# Side-chain changes in a minibinder against a cyclo-malto-dextrinase C-terminal domain

A tyrosine on a strand near the target's N-terminus marks the binding site, offering both a backbone to pair with and a ring to lean against. The target is a cyclo-malto-dextrinase C-terminal domain-containing protein from Bacteroidaceae, and its partner is a 70-residue minibinder. All structures here, and all verdicts on whether binding rises, falls or holds, are computed rather than measured.

Target sequence: MEKKTVKYHIPQHGIYMYARTNSGKTELIVLNSTNTEQVVANKYYRMMTNDSKSGKELVSGKKIDLTRNMTVGARQSLIIEL

Starting binder: MKTKEEIIEERKRLARKALEIFKEAAKEEGYKYMKVREYDYLGGLMLELEISNEEDDEIEENEILFKFKN

This is the structural model for those sequences.
Amino acid sequence: MEKKTVKYHIPQHGIYMYARTNSGKTELIVLNSTNTEQVVANKYYRMMTNDSKSGKELVSGKKIDLTRNMTVGARQSLIIEL
Amino acid sequence: MKTKEEIIEERKRLARKALEIFKEAAKEEGYKYMKVREYDYLGGLMLELEISNEEDDEIEENEILFKFKN
Repeated sequence: MEKKTVKYHIPQHGIYMYARTNSGKTELIVLNSTNTEQVVANKYYRMMTNDSKSGKELVSGKKIDLTRNMTVGARQSLIIEL
Repeated sequence: MKTKEEIIEERKRLARKALEIFKEAAKEEGYKYMKVREYDYLGGLMLELEISNEEDDEIEENEILFKFKN
């Protein structure tokens, strides 16, 4: 079985981030567990993105700019392929 | 409104709960080892995990190695 690397981070209240890296591919999952839209400043989440400048959000199919602040809607989950 | 200290302790409790979940998942997938590094970064708690079947002999002071029974 291949070695797995996992990062888990809570940058602010109600925001949970989980990144799993297998064979050089990283998936980043972001959850806002609150009923309020939240913004996560880039400096508080960028350690989760392995210096990537952008990612593909898999539910919407849209590109996310990982050099900006990240907006996560109330109760929203994001799945971002780096 | 929660105090700064209360927020930090809440994050620590949540991180420990997540760690237990990660440990159980690794065991169910048949892995033998999980190396854990926990540190504070910008007021947030970071957990970094390396899950493997090879024992790492180089465990640093801020790292904990969990060995799972088969």

The binder's second strand runs alongside target Lys4 to Tyr8, its first helix covers target Tyr8 and Ile10, and a loop reaches the target helix bearing Lys43, Tyr44 and Met47. Each mutant is compared with the parent sequence, the best design up to that point. Residues belong to the binder unless assigned to the target.

## L47I

Does L47I represent an improvement in predicted binding?

Prediction: No, a regression. Leu47, in the second strand, hydrogen-bonds to the backbone of target Tyr8 and rests against that residue. With isoleucine, the binder cannot be placed reliably. Branching closer to the backbone may fit poorly here, despite the equal size.

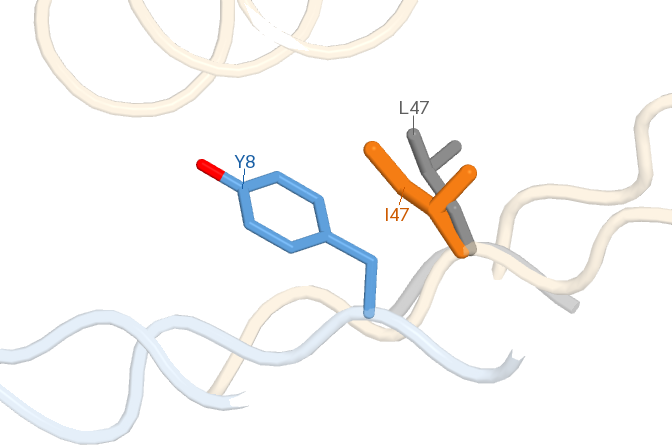
L47I beside target Tyr8, with the old side chain gray, the new one orange and the target residue blue. The close-ups each come from a single predicted structure, whose polar contacts are dashed; the discussion ignores those that don't recur across predictions.

## R11F+L49A

Is R11F+L49A expected to weaken or strengthen binding?

Prediction: It weakens binding. In the first helix, Arg11 touches target Ile10 and Gln12 and hydrogen-bonds to the backbone of target Pro11, whereas Phe11 lies against target Tyr8, His9 and Ile10. In the strand, Ala49 keeps the backbone pairing with target Val6 but loses leucine's side-chain contact. Either change could be responsible.

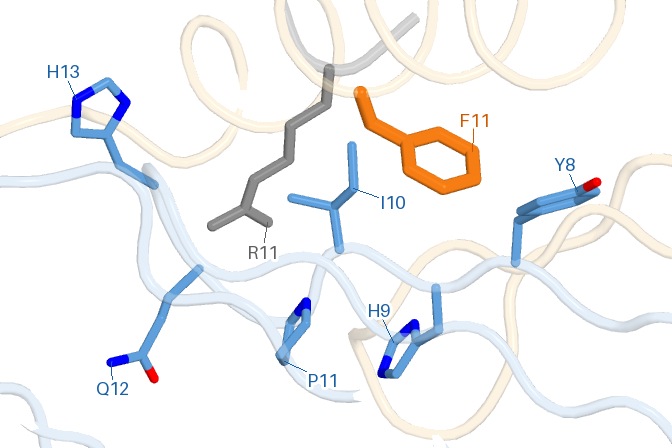
R11F with target Tyr8 through His13.

## E10A+L49I

Does E10A+L49I make the modelled binder hold the target better?

Prediction: No, it binds worse, and no dependable arrangement emerges. Helix residue Glu10 only grazes target His13, while Leu49 sits against target Val6. That makes the strand change the likelier cause, although the two are not separated.

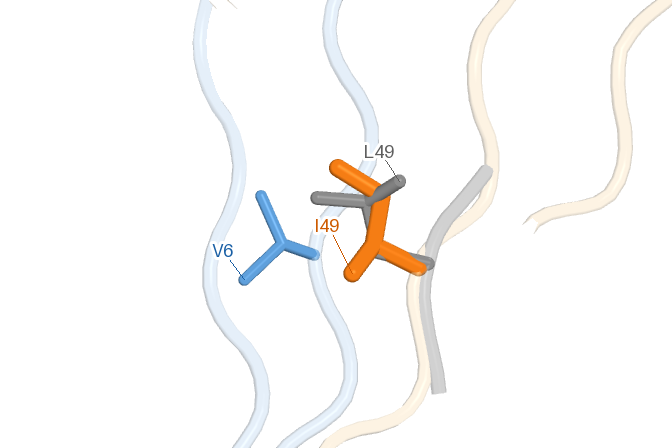
L49I with target Val6.

## Y41N

Is Y41N predicted to be a stronger binder than the parent sequence?

Prediction: No, equivalent. Tyr41 meets target Met47 from the loop, and the smaller asparagine does too, suggesting that the ring adds little in this setting. The starting design remains the parent sequence.

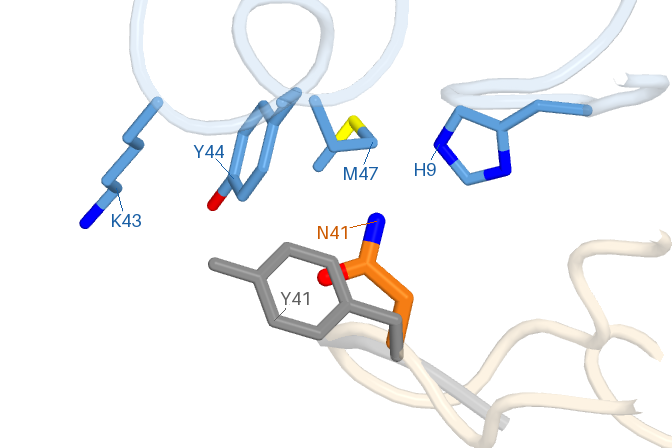
Y41N with target His9, Lys43, Tyr44 and Met47.

## L42F+M46L

Can you tell whether L42F+M46L improves or worsens computed binding?

Prediction: It improves it greatly, and both changes are carried forward. Phe42 retains the loop's contacts with target Lys43 and Tyr44, and Leu46 retains the strand's contacts with target His9, Met47 and Met48. The new contacts come from neighbouring Tyr41, which now reaches target His9 and Tyr44 and hydrogen-bonds to the backbone of target Lys43. A broad ring at 42 and a less flexible side chain at 46 may seat the loop better, but this mutant cannot divide the credit.

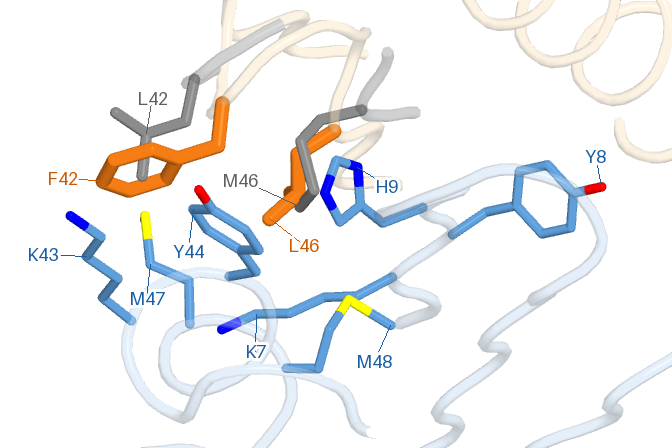
L42F+M46L with target Lys7 through His9, Lys43, Tyr44, Met47 and Met48.

## R11I+L45N

Is R11I+L45N an improvement in modelled binding?

Prediction: No, a large regression, with no trustworthy placement on the target. Isoleucine cannot supply Arg11's side-chain hydrogen bond to target Pro11. Asparagine puts a polar group in the strand where Leu45 lightly brushes target Tyr8, His9 and Ile10. Either could contribute.

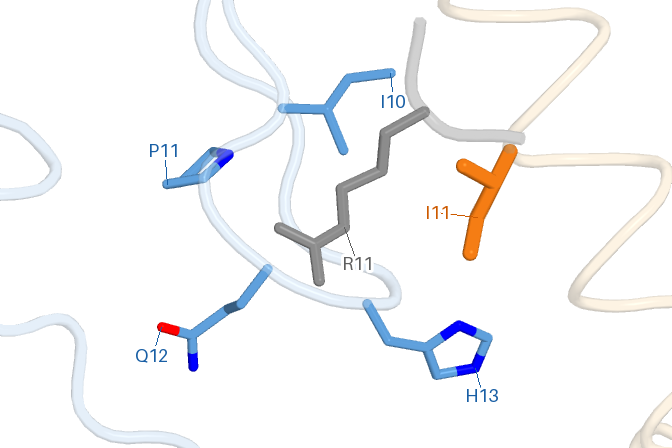
R11I laid onto the parent sequence's pose, with target Ile10 through His13.

## F22I+F42L

Does F22I+F42L weaken or strengthen predicted binding?

Prediction: It weakens it sharply, leaving the complex's geometry uncertain. In the parent sequence, helix residue Phe22 nestles against target Tyr8 and Tyr18, and Phe42 against target Lys43 and Tyr44. Both replacements are hydrophobic, so the loss plausibly reflects the size or flat shape of one or both rings.

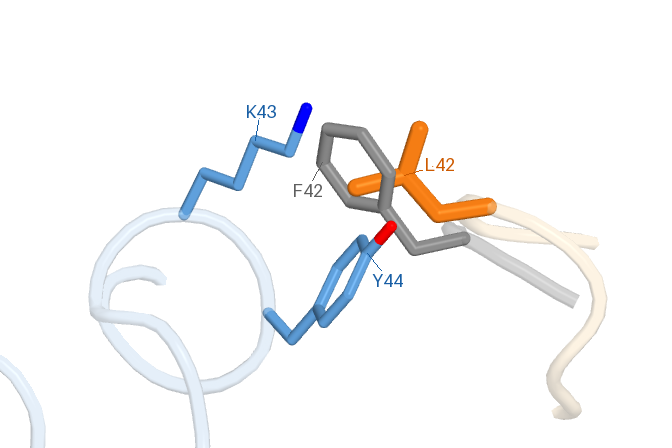
F42L with target Lys43 and Tyr44.

## R11F+L49V

Is R11F+L49V expected to make the binder grip better?

Prediction: No, it binds far worse and finds no convincing position. Phe11 lacks the group that hydrogen-bonds to target Pro11, and valine shortens the side chain facing target Val6. As with R11F+L49A, the effects of the two positions remain entangled.

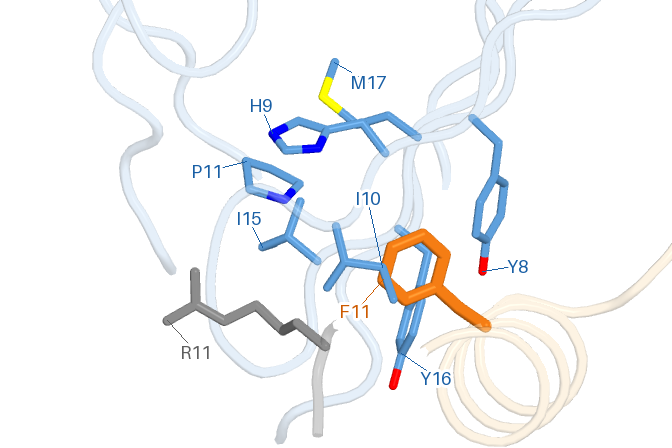
R11F laid onto the parent sequence's pose, with target Tyr8 through Pro11 and Ile15 through Met17.

## Y41E+L49P

Is Y41E+L49P computed to be a stronger binder than the parent sequence?

Prediction: No, much weaker, with no reliable model of the complex. Proline has no backbone NH, so it probably disrupts strand pairing with target Val6. Glutamate also puts a charge in place of the ring lying among target His9, Tyr44 and Met47.

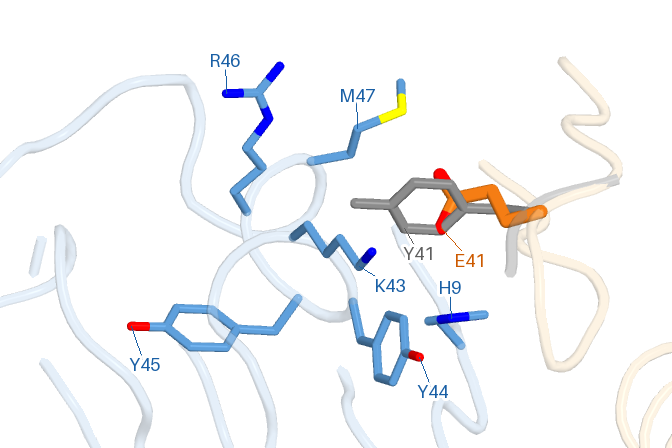
Y41E laid onto the parent sequence's pose, with target His9 and Lys43 through Met47.

## F42L

Does F42L alone improve or worsen predicted binding?

Prediction: It worsens it greatly. Leu42 still touches target Tyr44 but no longer reaches target Lys43. Next door, Tyr41 loses its contact with target Tyr44 and its hydrogen bond to the backbone of target Met47. This isolates Phe42 as important in the parent sequence, perhaps because its ring also helps position its neighbour.

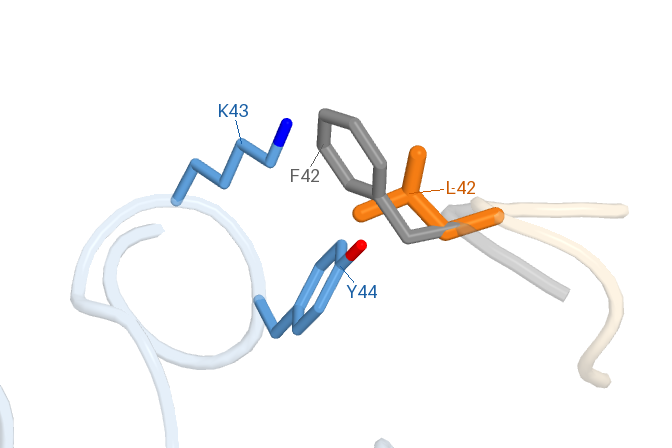
F42L with target Lys43 and Tyr44.

## F42V+L45I

Does F42V+L45I represent an improvement in computed binding?

Prediction: No, a regression. Val42 and Ile45 both gain backbone hydrogen bonds to target His9, but position 42 loses touch with target Lys43, and Glu48 loses its salt bridge to target Lys7. The added bonds apparently do not make up for what is lost, which fits a preference for the larger ring at 42.

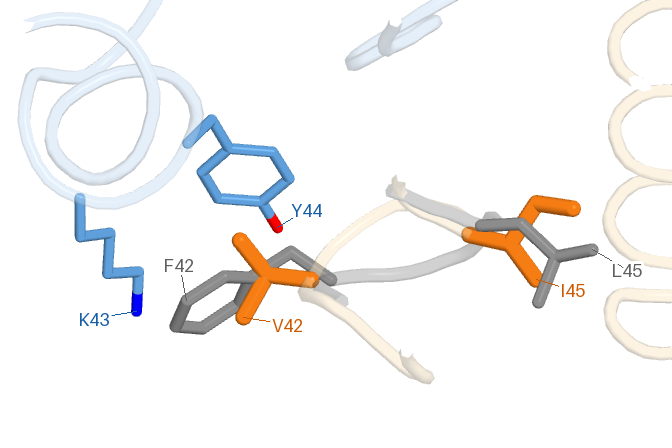
F42V+L45I with target Lys43 and Tyr44.

## Y39K

Is Y39K predicted to weaken or strengthen binding?

Prediction: It strengthens binding, and Lys39 joins the parent sequence. Tyr39, in the first strand, rests on target Met47, which lysine only skims. Phe42 gains a backbone hydrogen bond to target His9, while Arg11 loses its bond to target Pro11 and Leu46 leaves target His9 and Met48. Removing the ring may let the nearby loop settle differently, but these contacts do not clearly explain the gain.

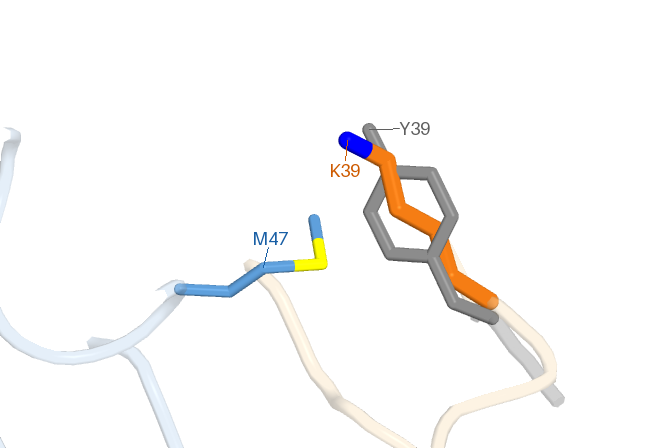
Y39K with target Met47.

## R11N+L49P

Does R11N+L49P give better modelled binding?

Prediction: No, binding falls steeply, and the binder's position is unresolved. Asparagine may be too short to replace Arg11 against target Ile10 and Gln12. Proline again removes a backbone donor opposite target Val6, a likely cause that is not tested alone.

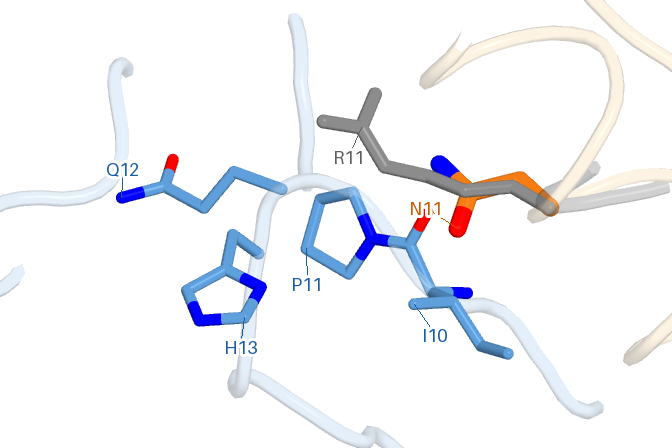
R11N laid onto the parent sequence's pose, with target Ile10 through His13.

## A15Y+Y41L

Is A15Y+Y41L expected to bind more strongly than the parent sequence?

Prediction: No, far more weakly. In the helix, Tyr15 contacts target Tyr8, His9 and Ile10 and hydrogen-bonds to the last one's backbone, where alanine hardly reaches. Leu41, however, keeps only its contact with target Met47, giving up target His9 and Tyr44 and the hydrogen bonds to the backbone of target Lys43, Arg46 and Met47. Tyr41 probably matters more now than in the starting design, where it tolerates asparagine, though the bulk of Tyr15 could also interfere.

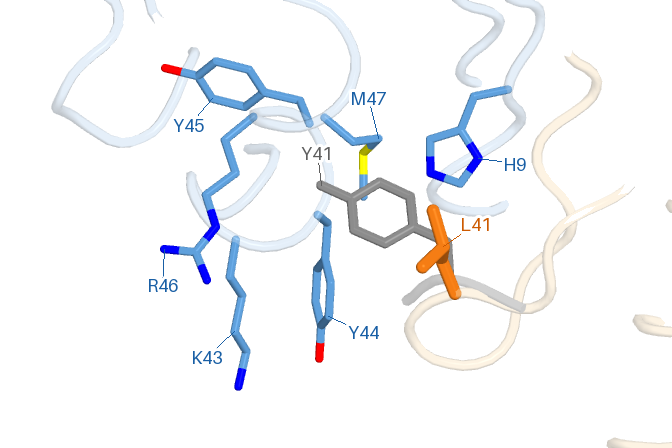
Y41L with target His9 and Lys43 through Met47.

## F42L+L46M

Can you tell whether F42L+L46M improves or worsens predicted binding?

Prediction: It worsens it substantially. Both positions return to their starting residues. Met46 regains target His9, but Leu42 loses target Lys43, and Tyr41 loses target Tyr44 along with its hydrogen bonds to target Arg46 and Met47. The resemblance to F42L alone suggests that the adjacent rings work together.

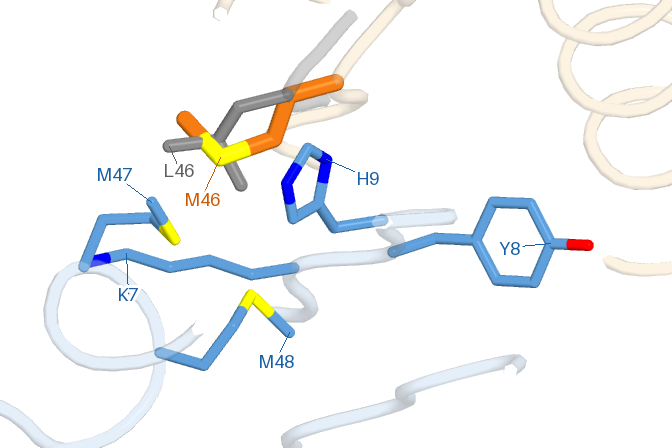
L46M with target Lys7 through His9, Met47 and Met48.

## F22L+E50D

Is F22L+E50D an improvement in expected binding?

Prediction: No, a large regression. Leu22 keeps the helix's contact with target Tyr18 but loses target Tyr8, while Asp50, in the strand, still touches target Lys3. Tyr41 also loses part of its hold on the target helix. The missing ring at 22 is a plausible cause, but the shorter acid may contribute.

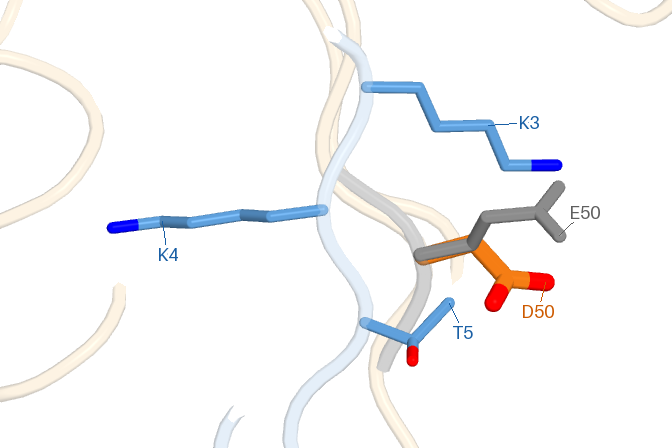
E50D with target Lys3, Lys4 and Thr5.

## E48I+E50D

Does E48I+E50D weaken or strengthen computed binding?

Prediction: It weakens it. Along the strand, Ile48 stays against target Lys7, and Asp50 stays against target Lys3 while adding a hydrogen bond to target Thr5. The contacts alone do not explain the decline. Long, negatively charged glutamates may simply suit these lysines better.

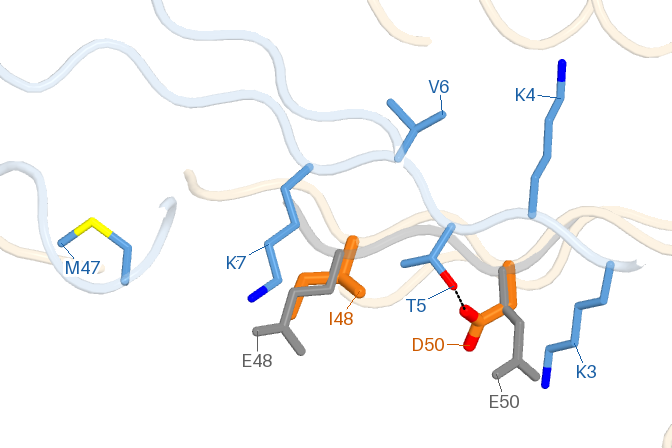
E48I+E50D with target Lys3 through Lys7 and Met47.

## The best design and what the target wants

The best design carries Y39K+L42F+M46L. It is predicted to bind far better than the starting design, and its interface is modelled with confidence.

Final binder: MKTKEEIIEERKRLARKALEIFKEAAKEEGYKYMKVREKDYFGGLLLELEISNEEDDEIEENEILFKFKN

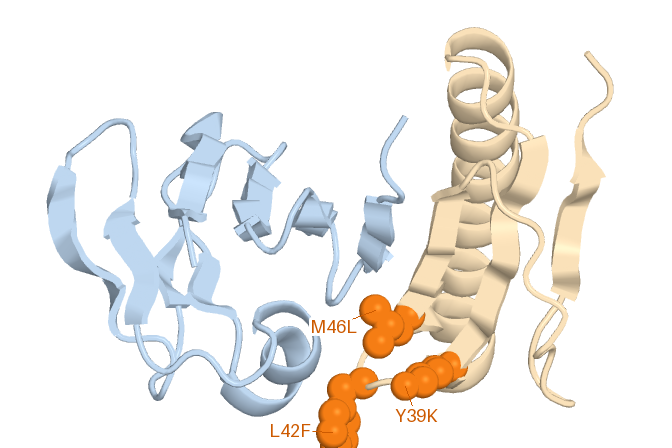
The whole final complex, with the target pale blue, the binder pale orange and the side chains changed by Y39K+L42F+M46L as orange spheres.

The predictions favor a strand whose Leu47, Leu49 and Ile51 pair with the backbone of target Tyr8, Val6 and Lys4, with glutamates at 48 and 50 facing target lysines. In the helix, they favor aromatic Phe22 against target Tyr8 and Tyr18, and long Arg11 beside target Ile10 and Gln12. The preferences at 11, 22, 48, 49 and 50 rest on paired changes only, and Ile51 is untested.

At the target helix, they favor phenylalanine at 42, beside a Tyr41 whose hydroxyl can reach the target backbone. Lysine is preferred over tyrosine at 39, while leucine at 46 is compatible but has no separately established benefit.

They argue against isoleucine at 47, smaller aliphatic residues at 42 and, with less certainty about the cause, proline or smaller side chains at 49. An added hydrogen bond is not enough to recommend a change, since several mutants gain one and are still predicted to bind worse.